Side-chain requirements for a nanobody against bat uteroglobin

A helical protein surface poses a particular chemical problem. Its backbone hydrogen bonds are largely satisfied internally, so a binder must rely mainly on side chains, covering the nonpolar ones without stranding charged groups away from water. Here the target is uteroglobin from Microchiroptera, and the binder is a nanobody whose three binding loops are CDR1, CDR2 and CDR3.

Target sequence: MKLALSLLLVTLALCCSDANAKTCPALQNEARAFLLDIKPLFHSILKTFPAPEPAYHSTMAVKYCVDRMSFSNRHKIYDVVEAIVDKCNE

Starting nanobody: QVQLQESGGGLVQAGGSLRLSCAASGSLSSNNYMGWYRQAPGKQRELVAAIENDGNTAYANSVKGRFTISRDNAANTVYLQMNSLKPEDTAVYYCNVWNYRTPFRFTEYWGQGTQVTVSS

Backbone model:
Amino acid sequence: MKLALSLLLVTLALCCSDANAKTCPALQNEARAFLLDIKPLFHSILKTFPAPEPAYHSTMAVKYCVDRMSFSNRHKIYDVVEAIVDKCNE
Amino acid sequence: QVQLQESGGGLVQAGGSLRLSCAASGSLSSNNYMGWYRQAPGKQRELVAAIENDGNTAYANSVKGRFTISRDNAANTVYLQMNSLKPEDTAVYYCNVWNYRTPFRFTEYWGQGTQVTVSS
């Protein structure tokens, strides 16, 4: 599993190097809602993005699973996301 | 299978208050949430407030501090207390329920809507 974590970190680094100089605020708002907001608020934000209905269904199933983590752990994950976004915007 | 009945809408003067109720008939699992959406003429339906079965709430920014959502789990009923009403709150208010039986098996239910009109 250490290899899988290493591959994830390399993949995130490559995504940052390919991004525009600034990250879209709408994407950061969606990530916050996914990790930290309750399901109905996240769902309302998700619906502002055009997608097929099965994509919304699958995303809400994942949100159900995310919400079984403690708020403290979800917040730590968001702190990492925020740090990555800050580095990409430098 | 689950039927939603809204009540409590009507005409009110600006600065007034209304309390909406929505009763769910039928059975809900222990993992659900209830909420209120609204749709003004010519606008998209938007979330107003929602409450999970454990009591966690969320509100649209436009209603924070004025509206309070609550629920009675024994009666499967959600309430929306709307205070300090403004003309821009005029809309049809819809009750909404999401009921999860498993992470991948859930059903969304909608009420018929109740009109709220706030005159200046």

All structures and binding effects described here are computed, not measured. Residues are numbered sequentially along each chain, without an antibody numbering scheme. In each round a script makes changes to the best design so far, called the parent.

(1) N31D/F106W alters CDR1 and CDR3 of the starting design, which cannot be placed reliably on the target, so the old contacts are unknown. Next to the parent, the variant is predicted to bind about equally well. Its placement is also uncertain, and the changes are dropped.

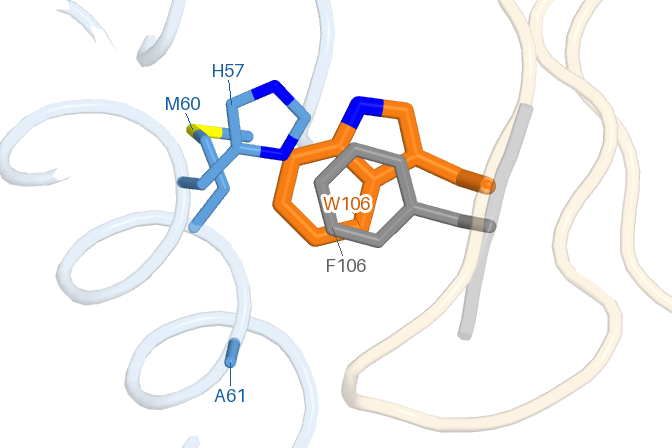
F106W, with the old side chain in gray, the new one in orange, and target His57, Met60 and Ala61 in blue. The close-ups each come from a single predicted structure, whose polar contacts are dashed; the text goes by what most predictions agree on, which may be fewer bonds.

(2) E52D/A58V/F104L alters two CDR2 residues and one in CDR3, all without known partners. Once these changes are made, the binder is expected to grip about as tightly as the parent. No dependable binding geometry emerges to interpret, and the parent stays.

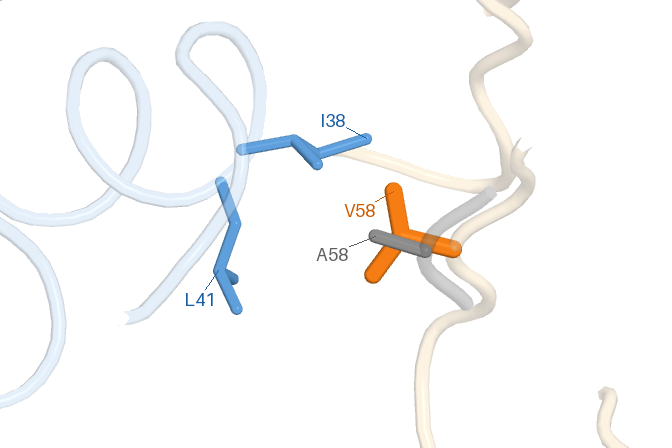
A58V beside target Ile38 and Leu41.

(3) A50I/W98S/P103Y enlarges Ala50 in CDR2 and replaces Trp98 and Pro103 in CDR3, again with no contacts to go on. As a result, predicted affinity decreases. The variant has no trustworthy placement that could explain the loss, and it is discarded.

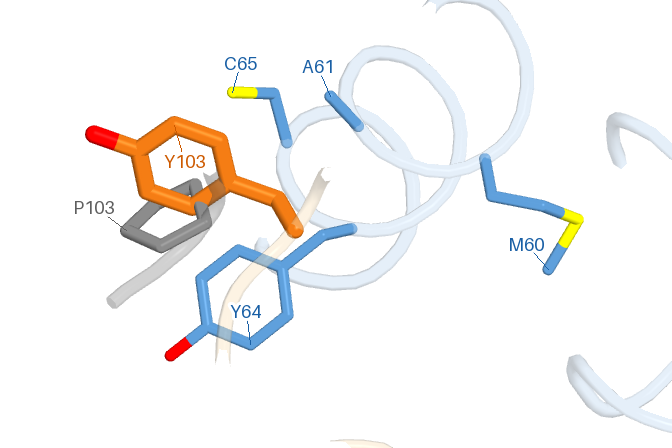
P103Y with target Met60, Ala61, Tyr64 and Cys65.

(4) N31Q/Y33K/W98Q lengthens the binder's Asn31 and trades two aromatic residues of unknown role for flexible polar ones. The variant is modelled as a looser binder than the parent and is set aside. Its position on the target is unresolved, as is the cause.

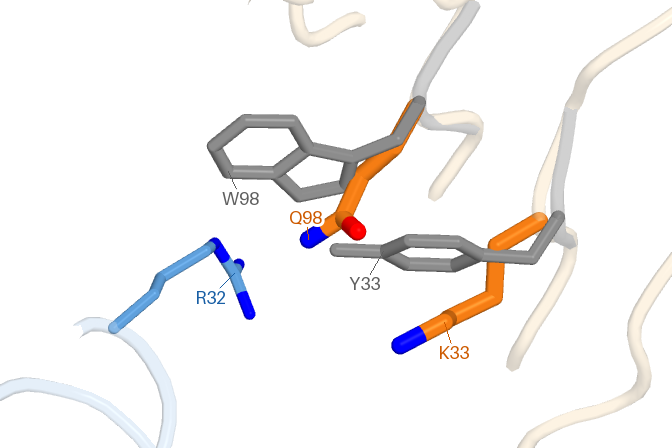
Y33K/W98Q near target Arg32, with the parent laid onto the variant's pose.

(5) Y33Q/F104L removes a ring each from CDR1 and CDR3, neither with established contacts. In the prediction, this seems not to matter for binding. The variant can, however, be placed: Gln33 rests against target Pro40, and Leu104 grazes target His57 and Ala61. These contacts bring no evident advantage, so the parent remains.

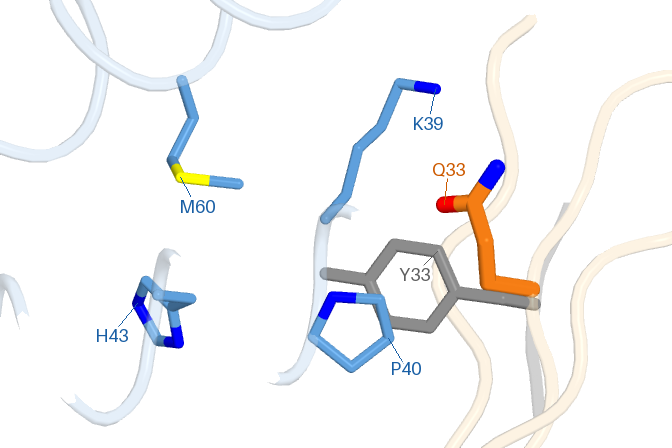
Y33Q with target Lys39, Pro40, His43 and Met60.

(6) N56H/F104S/F106Y puts histidine in CDR2 and more polar residues in place of two CDR3 phenylalanines, whose partners in the parent are unknown. The computed advantage goes to the parent. Lost nonpolar surface may matter, but no reliable complex supports that inference.

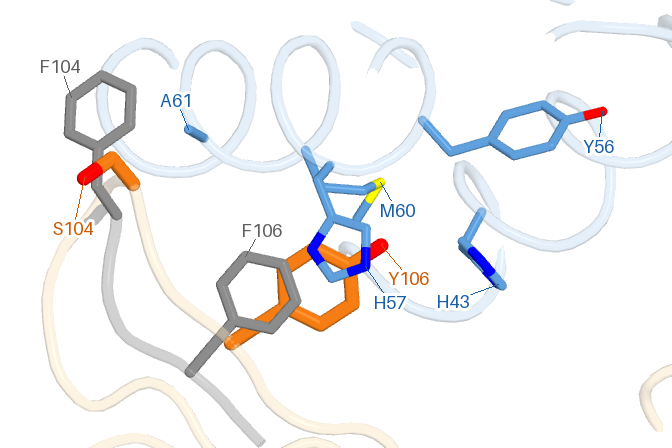
F104S/F106Y with target His43, Tyr56, His57, Met60 and Ala61.

(7) W98L/F106W shrinks one CDR3 side chain and enlarges another in the still unplaced starting design. Next to the parent, the variant is predicted to bind better, and it becomes the new parent. Leu98 lies against target Lys39 and Pro40. Trp106 contacts target His57 and Met60 and hydrogen-bonds to both the side chain and backbone of that histidine. Tryptophan offers a donor that phenylalanine lacks, yet F106W brings no gain alongside N31D in round 1, so the smaller residue at 98 may be needed for the loop to settle.

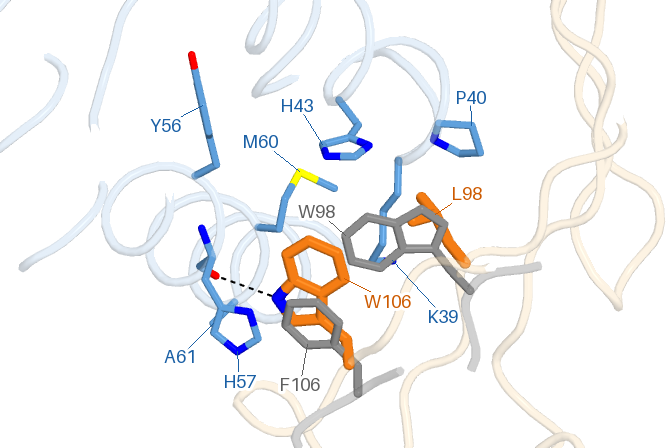
W98L/F106W with target Lys39, Pro40, His57 and Met60.

(8) Y33R/L98F replaces two binder residues that both lean on target Lys39 and Pro40, with Tyr33 also hydrogen-bonding to the lysine. Once it is made, the binder is expected to grip far more loosely than the parent, which is kept. The variant can no longer be positioned with confidence. Arginine may be repelled by the lysine, and phenylalanine may crowd a space that suits leucine.

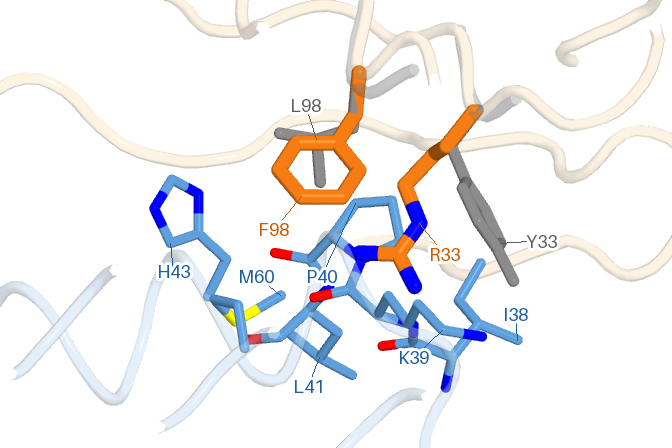
Y33R/L98F laid onto the parent's pose, near target Lys39, Pro40 and His43.

(9) E52D/Y100W shortens a CDR2 acid that has no steady contact and replaces Tyr100 of CDR3, which touches target Lys39, Met60 and Tyr64 and hydrogen-bonds to the Met60 backbone. Predicted affinity increases, and both changes are carried forward. Trp100 gives up that hydrogen bond but adds target Ala61 to the same three neighbours, while the binder's Trp106 gains a bond from its backbone to target His57. Hydrogen bonds from binder Asn31 to target Tyr64 and from binder Glu108 to target His43 disappear. Broader packing by the larger ring plausibly outweighs these losses, although E52D may contribute.

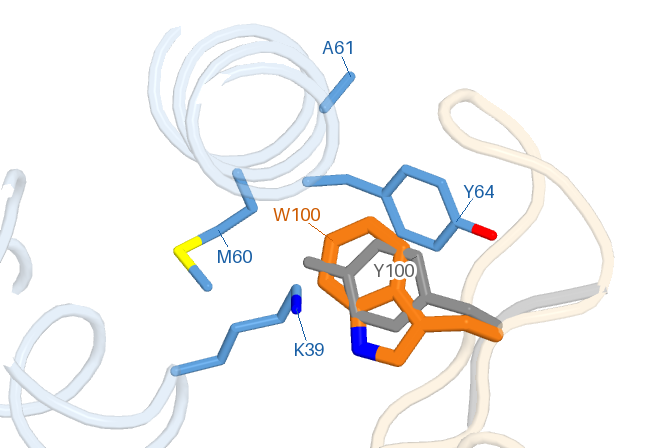
Y100W among target Lys39, Met60, Ala61 and Tyr64.

(10) L98F/P103N alters two CDR3 residues: Leu98, now against target Pro40 and His43, and Pro103, against target Tyr64. The variant is modelled as far looser than the parent and is rejected. It has no reliable placement. A second large loss involving Phe98 suggests that a ring fits poorly there, though removing proline may also slacken the loop.

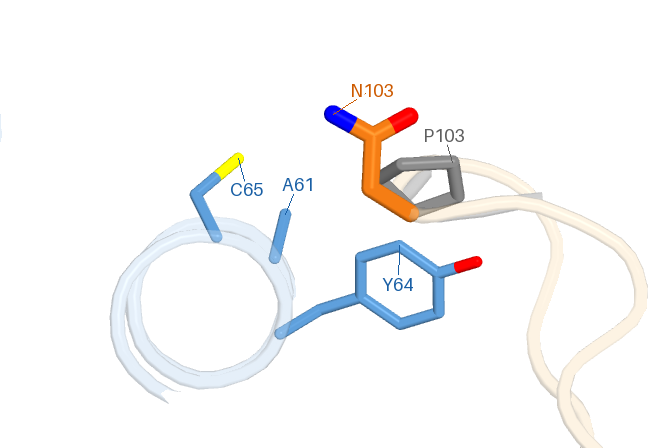
P103N with target Ala61, Tyr64 and Cys65.

(11) N56L/P103V/E108D replaces the same proline along with the binder's Asn56 and Glu108, which only brush target Ile38 and His43, respectively. The combination seems to hurt predicted binding and is not kept. Leu56 and Asp108 remain marginal, Val103 meets target Ala61 and Tyr64, and framework Leu47 loses contact with target Ser44. Since valine still packs, proline's value may lie in shaping the backbone, but the shortened acid could also be responsible.

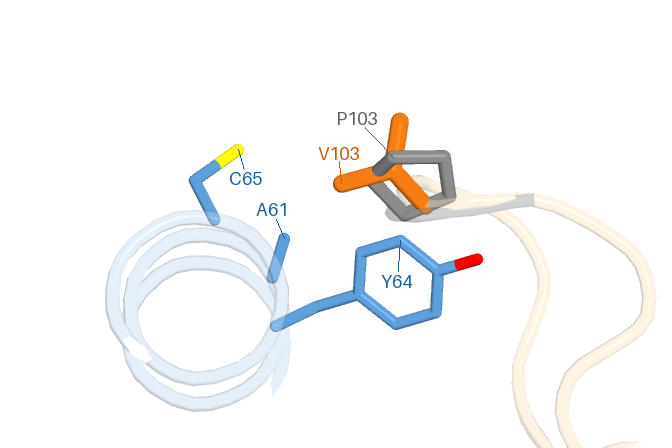
P103V with target Ala61, Tyr64 and Cys65.

(12) Y33D/N53S/T102G changes one residue in each loop. Tyr33 hydrogen-bonds to target Lys39 and lies against it and Pro40, whereas the binder's Asn53 and Thr102 have no steady partner. The computed advantage goes to the variant by a wide margin, making it the parent. Asp33 retains only the contact with target Pro40, Gly102 grazes target Tyr64, and target Ala61 passes from the binder's Trp100 to its Pro103. A negative charge may suit the region around Lys39, although no salt bridge appears, and glycine may let CDR3 adjust. The contacts alone do not explain so large a gain.

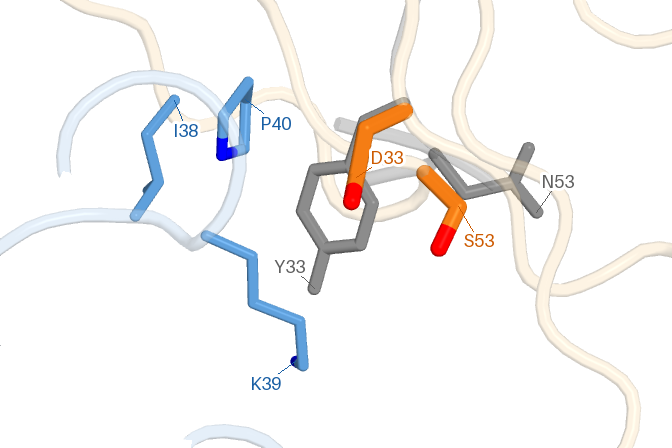
Y33D/N53S near target Ile38, Lys39 and Pro40.

(13) A50F/W100E replaces the binder's Ala50, which sits on target Pro40, and Trp100, which covers target Lys39, Met60 and Tyr64. Next to the parent, the variant is predicted to bind far worse, and it is discarded. No dependable complex remains. Glutamate probably cannot replace a broad ring on this largely nonpolar patch, and phenylalanine may not fit where a methyl group did.

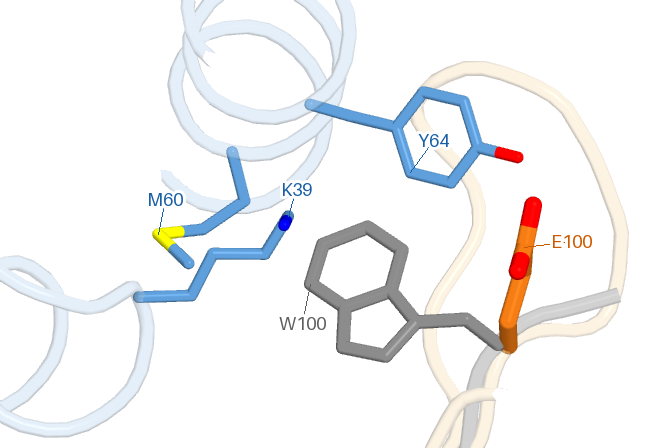
W100E laid onto the parent's pose, with target Lys39, Met60 and Tyr64.

(14) A58V/N99D/F104L alters the binder's Ala58, against target Ile38 and Leu41, its Asn99, without a steady contact, and its Phe104, against target Ala61. With these changes, the binder is expected to grip about as tightly as the parent, which stays. Val58 and Leu104 keep the same partners and Asp99 gains none, suggesting that these positions tolerate modest substitutions.

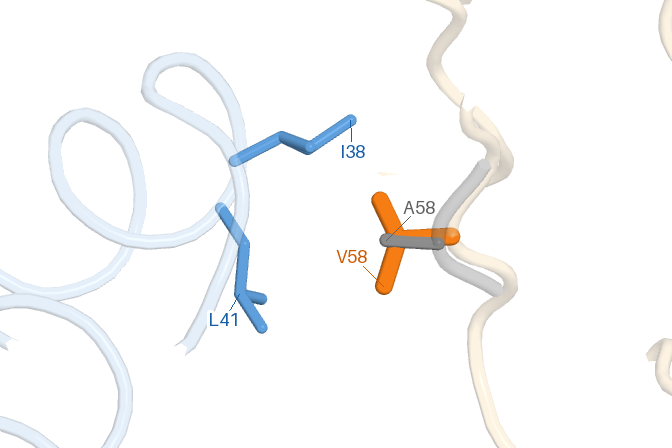
A58V beside target Ile38 and Leu41.

(15) I51V/F104G trims Ile51 in CDR2, which just reaches target Ile38, and removes the CDR3 ring resting on target Ala61. Predicted affinity holds, and the parent is retained. Val51 stays peripheral, Gly104 skims target His57 and Ala61, and the binder's Pro103 gains contact with target Cys65. The ring therefore appears dispensable, perhaps with some compensation from the proline.

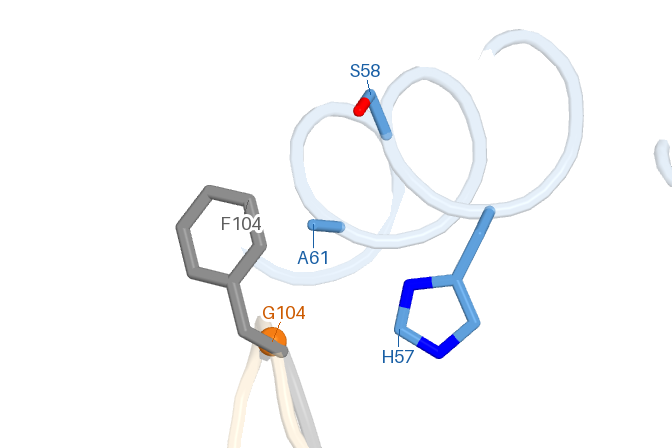
F104G with target His57, Ser58 and Ala61.

(16) N56L/T57I makes two CDR2 residues nonpolar, both of them in glancing contact with target Ile38. The variant is modelled as on par with the parent and is not adopted. Leu56 now packs against Ile38, while Ile57 still only brushes it. This extra contact may be too exposed to add much.

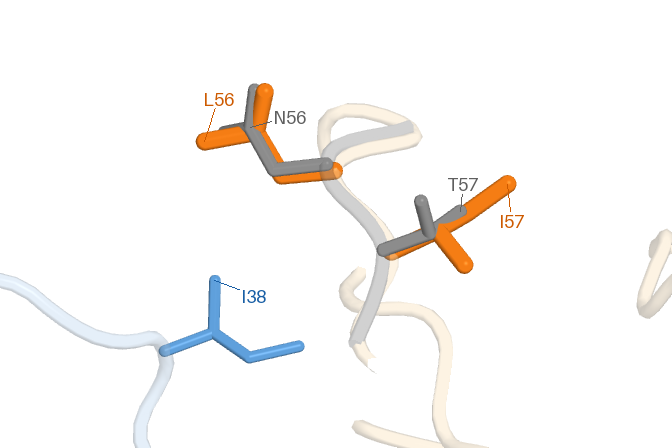
N56L/T57I beside target Ile38.

(17) A50L/D52Y/G102S enlarges three binder residues: Ala50, on target Pro40, and Asp52 and Gly102, which lightly touch target Ile38 and Tyr64, respectively. The combination seems to hurt predicted binding severely, and the parent stands. The variant cannot be placed reliably. Crowding at position 50 would agree with rounds 3 and 13, though the other two changes may share the blame.

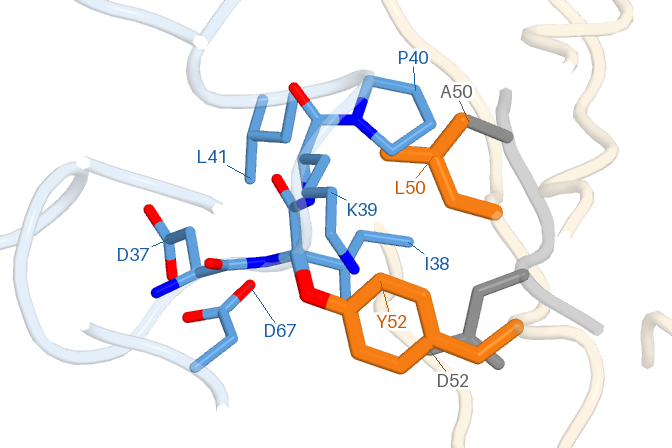
A50L/D52Y with target Asp37, Ile38, Lys39, Pro40 and Leu41.

The best design overall is that of round 12, which carries Y33D/E52D/N53S/W98L/Y100W/T102G/F106W. It is predicted to bind far better than the start, with moderate confidence in the modelled interface.

Final nanobody: QVQLQESGGGLVQAGGSLRLSCAASGSLSSNNDMGWYRQAPGKQRELVAAIDSDGNTAYANSVKGRFTISRDNAANTVYLQMNSLKPEDTAVYYCNVLNWRGPFRWTEYWGQGTQVTVSS

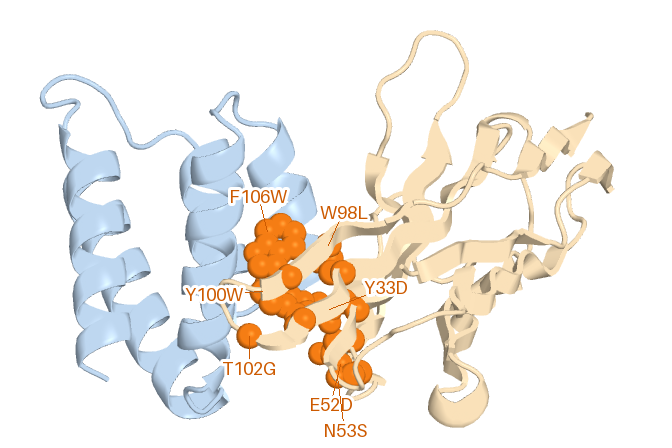
The final complex, with the target in pale blue, the binder in pale orange and side chains that differ from the start as orange spheres.

The predictions favor an interface carried by nonpolar CDR3 residues. Trp100 covers target Lys39, Met60 and Tyr64, while Trp106 combines packing on target His57 and Met60 with hydrogen bonds to the histidine. Medium-sized Leu98 meets target Pro40 and His43, and rigid Pro103 meets target Ala61 and Tyr64. Near target Pro40, the binder does best with a short acid at 33 and a small residue at 50, and glycine at 102 accompanies the largest predicted gain. Further support comes from Ala58 on target Ile38 and Leu41, framework Tyr37 and Leu47 on target Ser44, and a salt bridge from Glu108 to target Lys47.

The predictions disfavor positive charge at binder position 33, bulk at 50, aromatic or polar residues at 98, an acid at 100 and loss of Pro103. They show no reward for more nonpolar bulk at 56 to 58, and little need for a ring at 104. Because every round combines changes, each of these preferences remains an inference.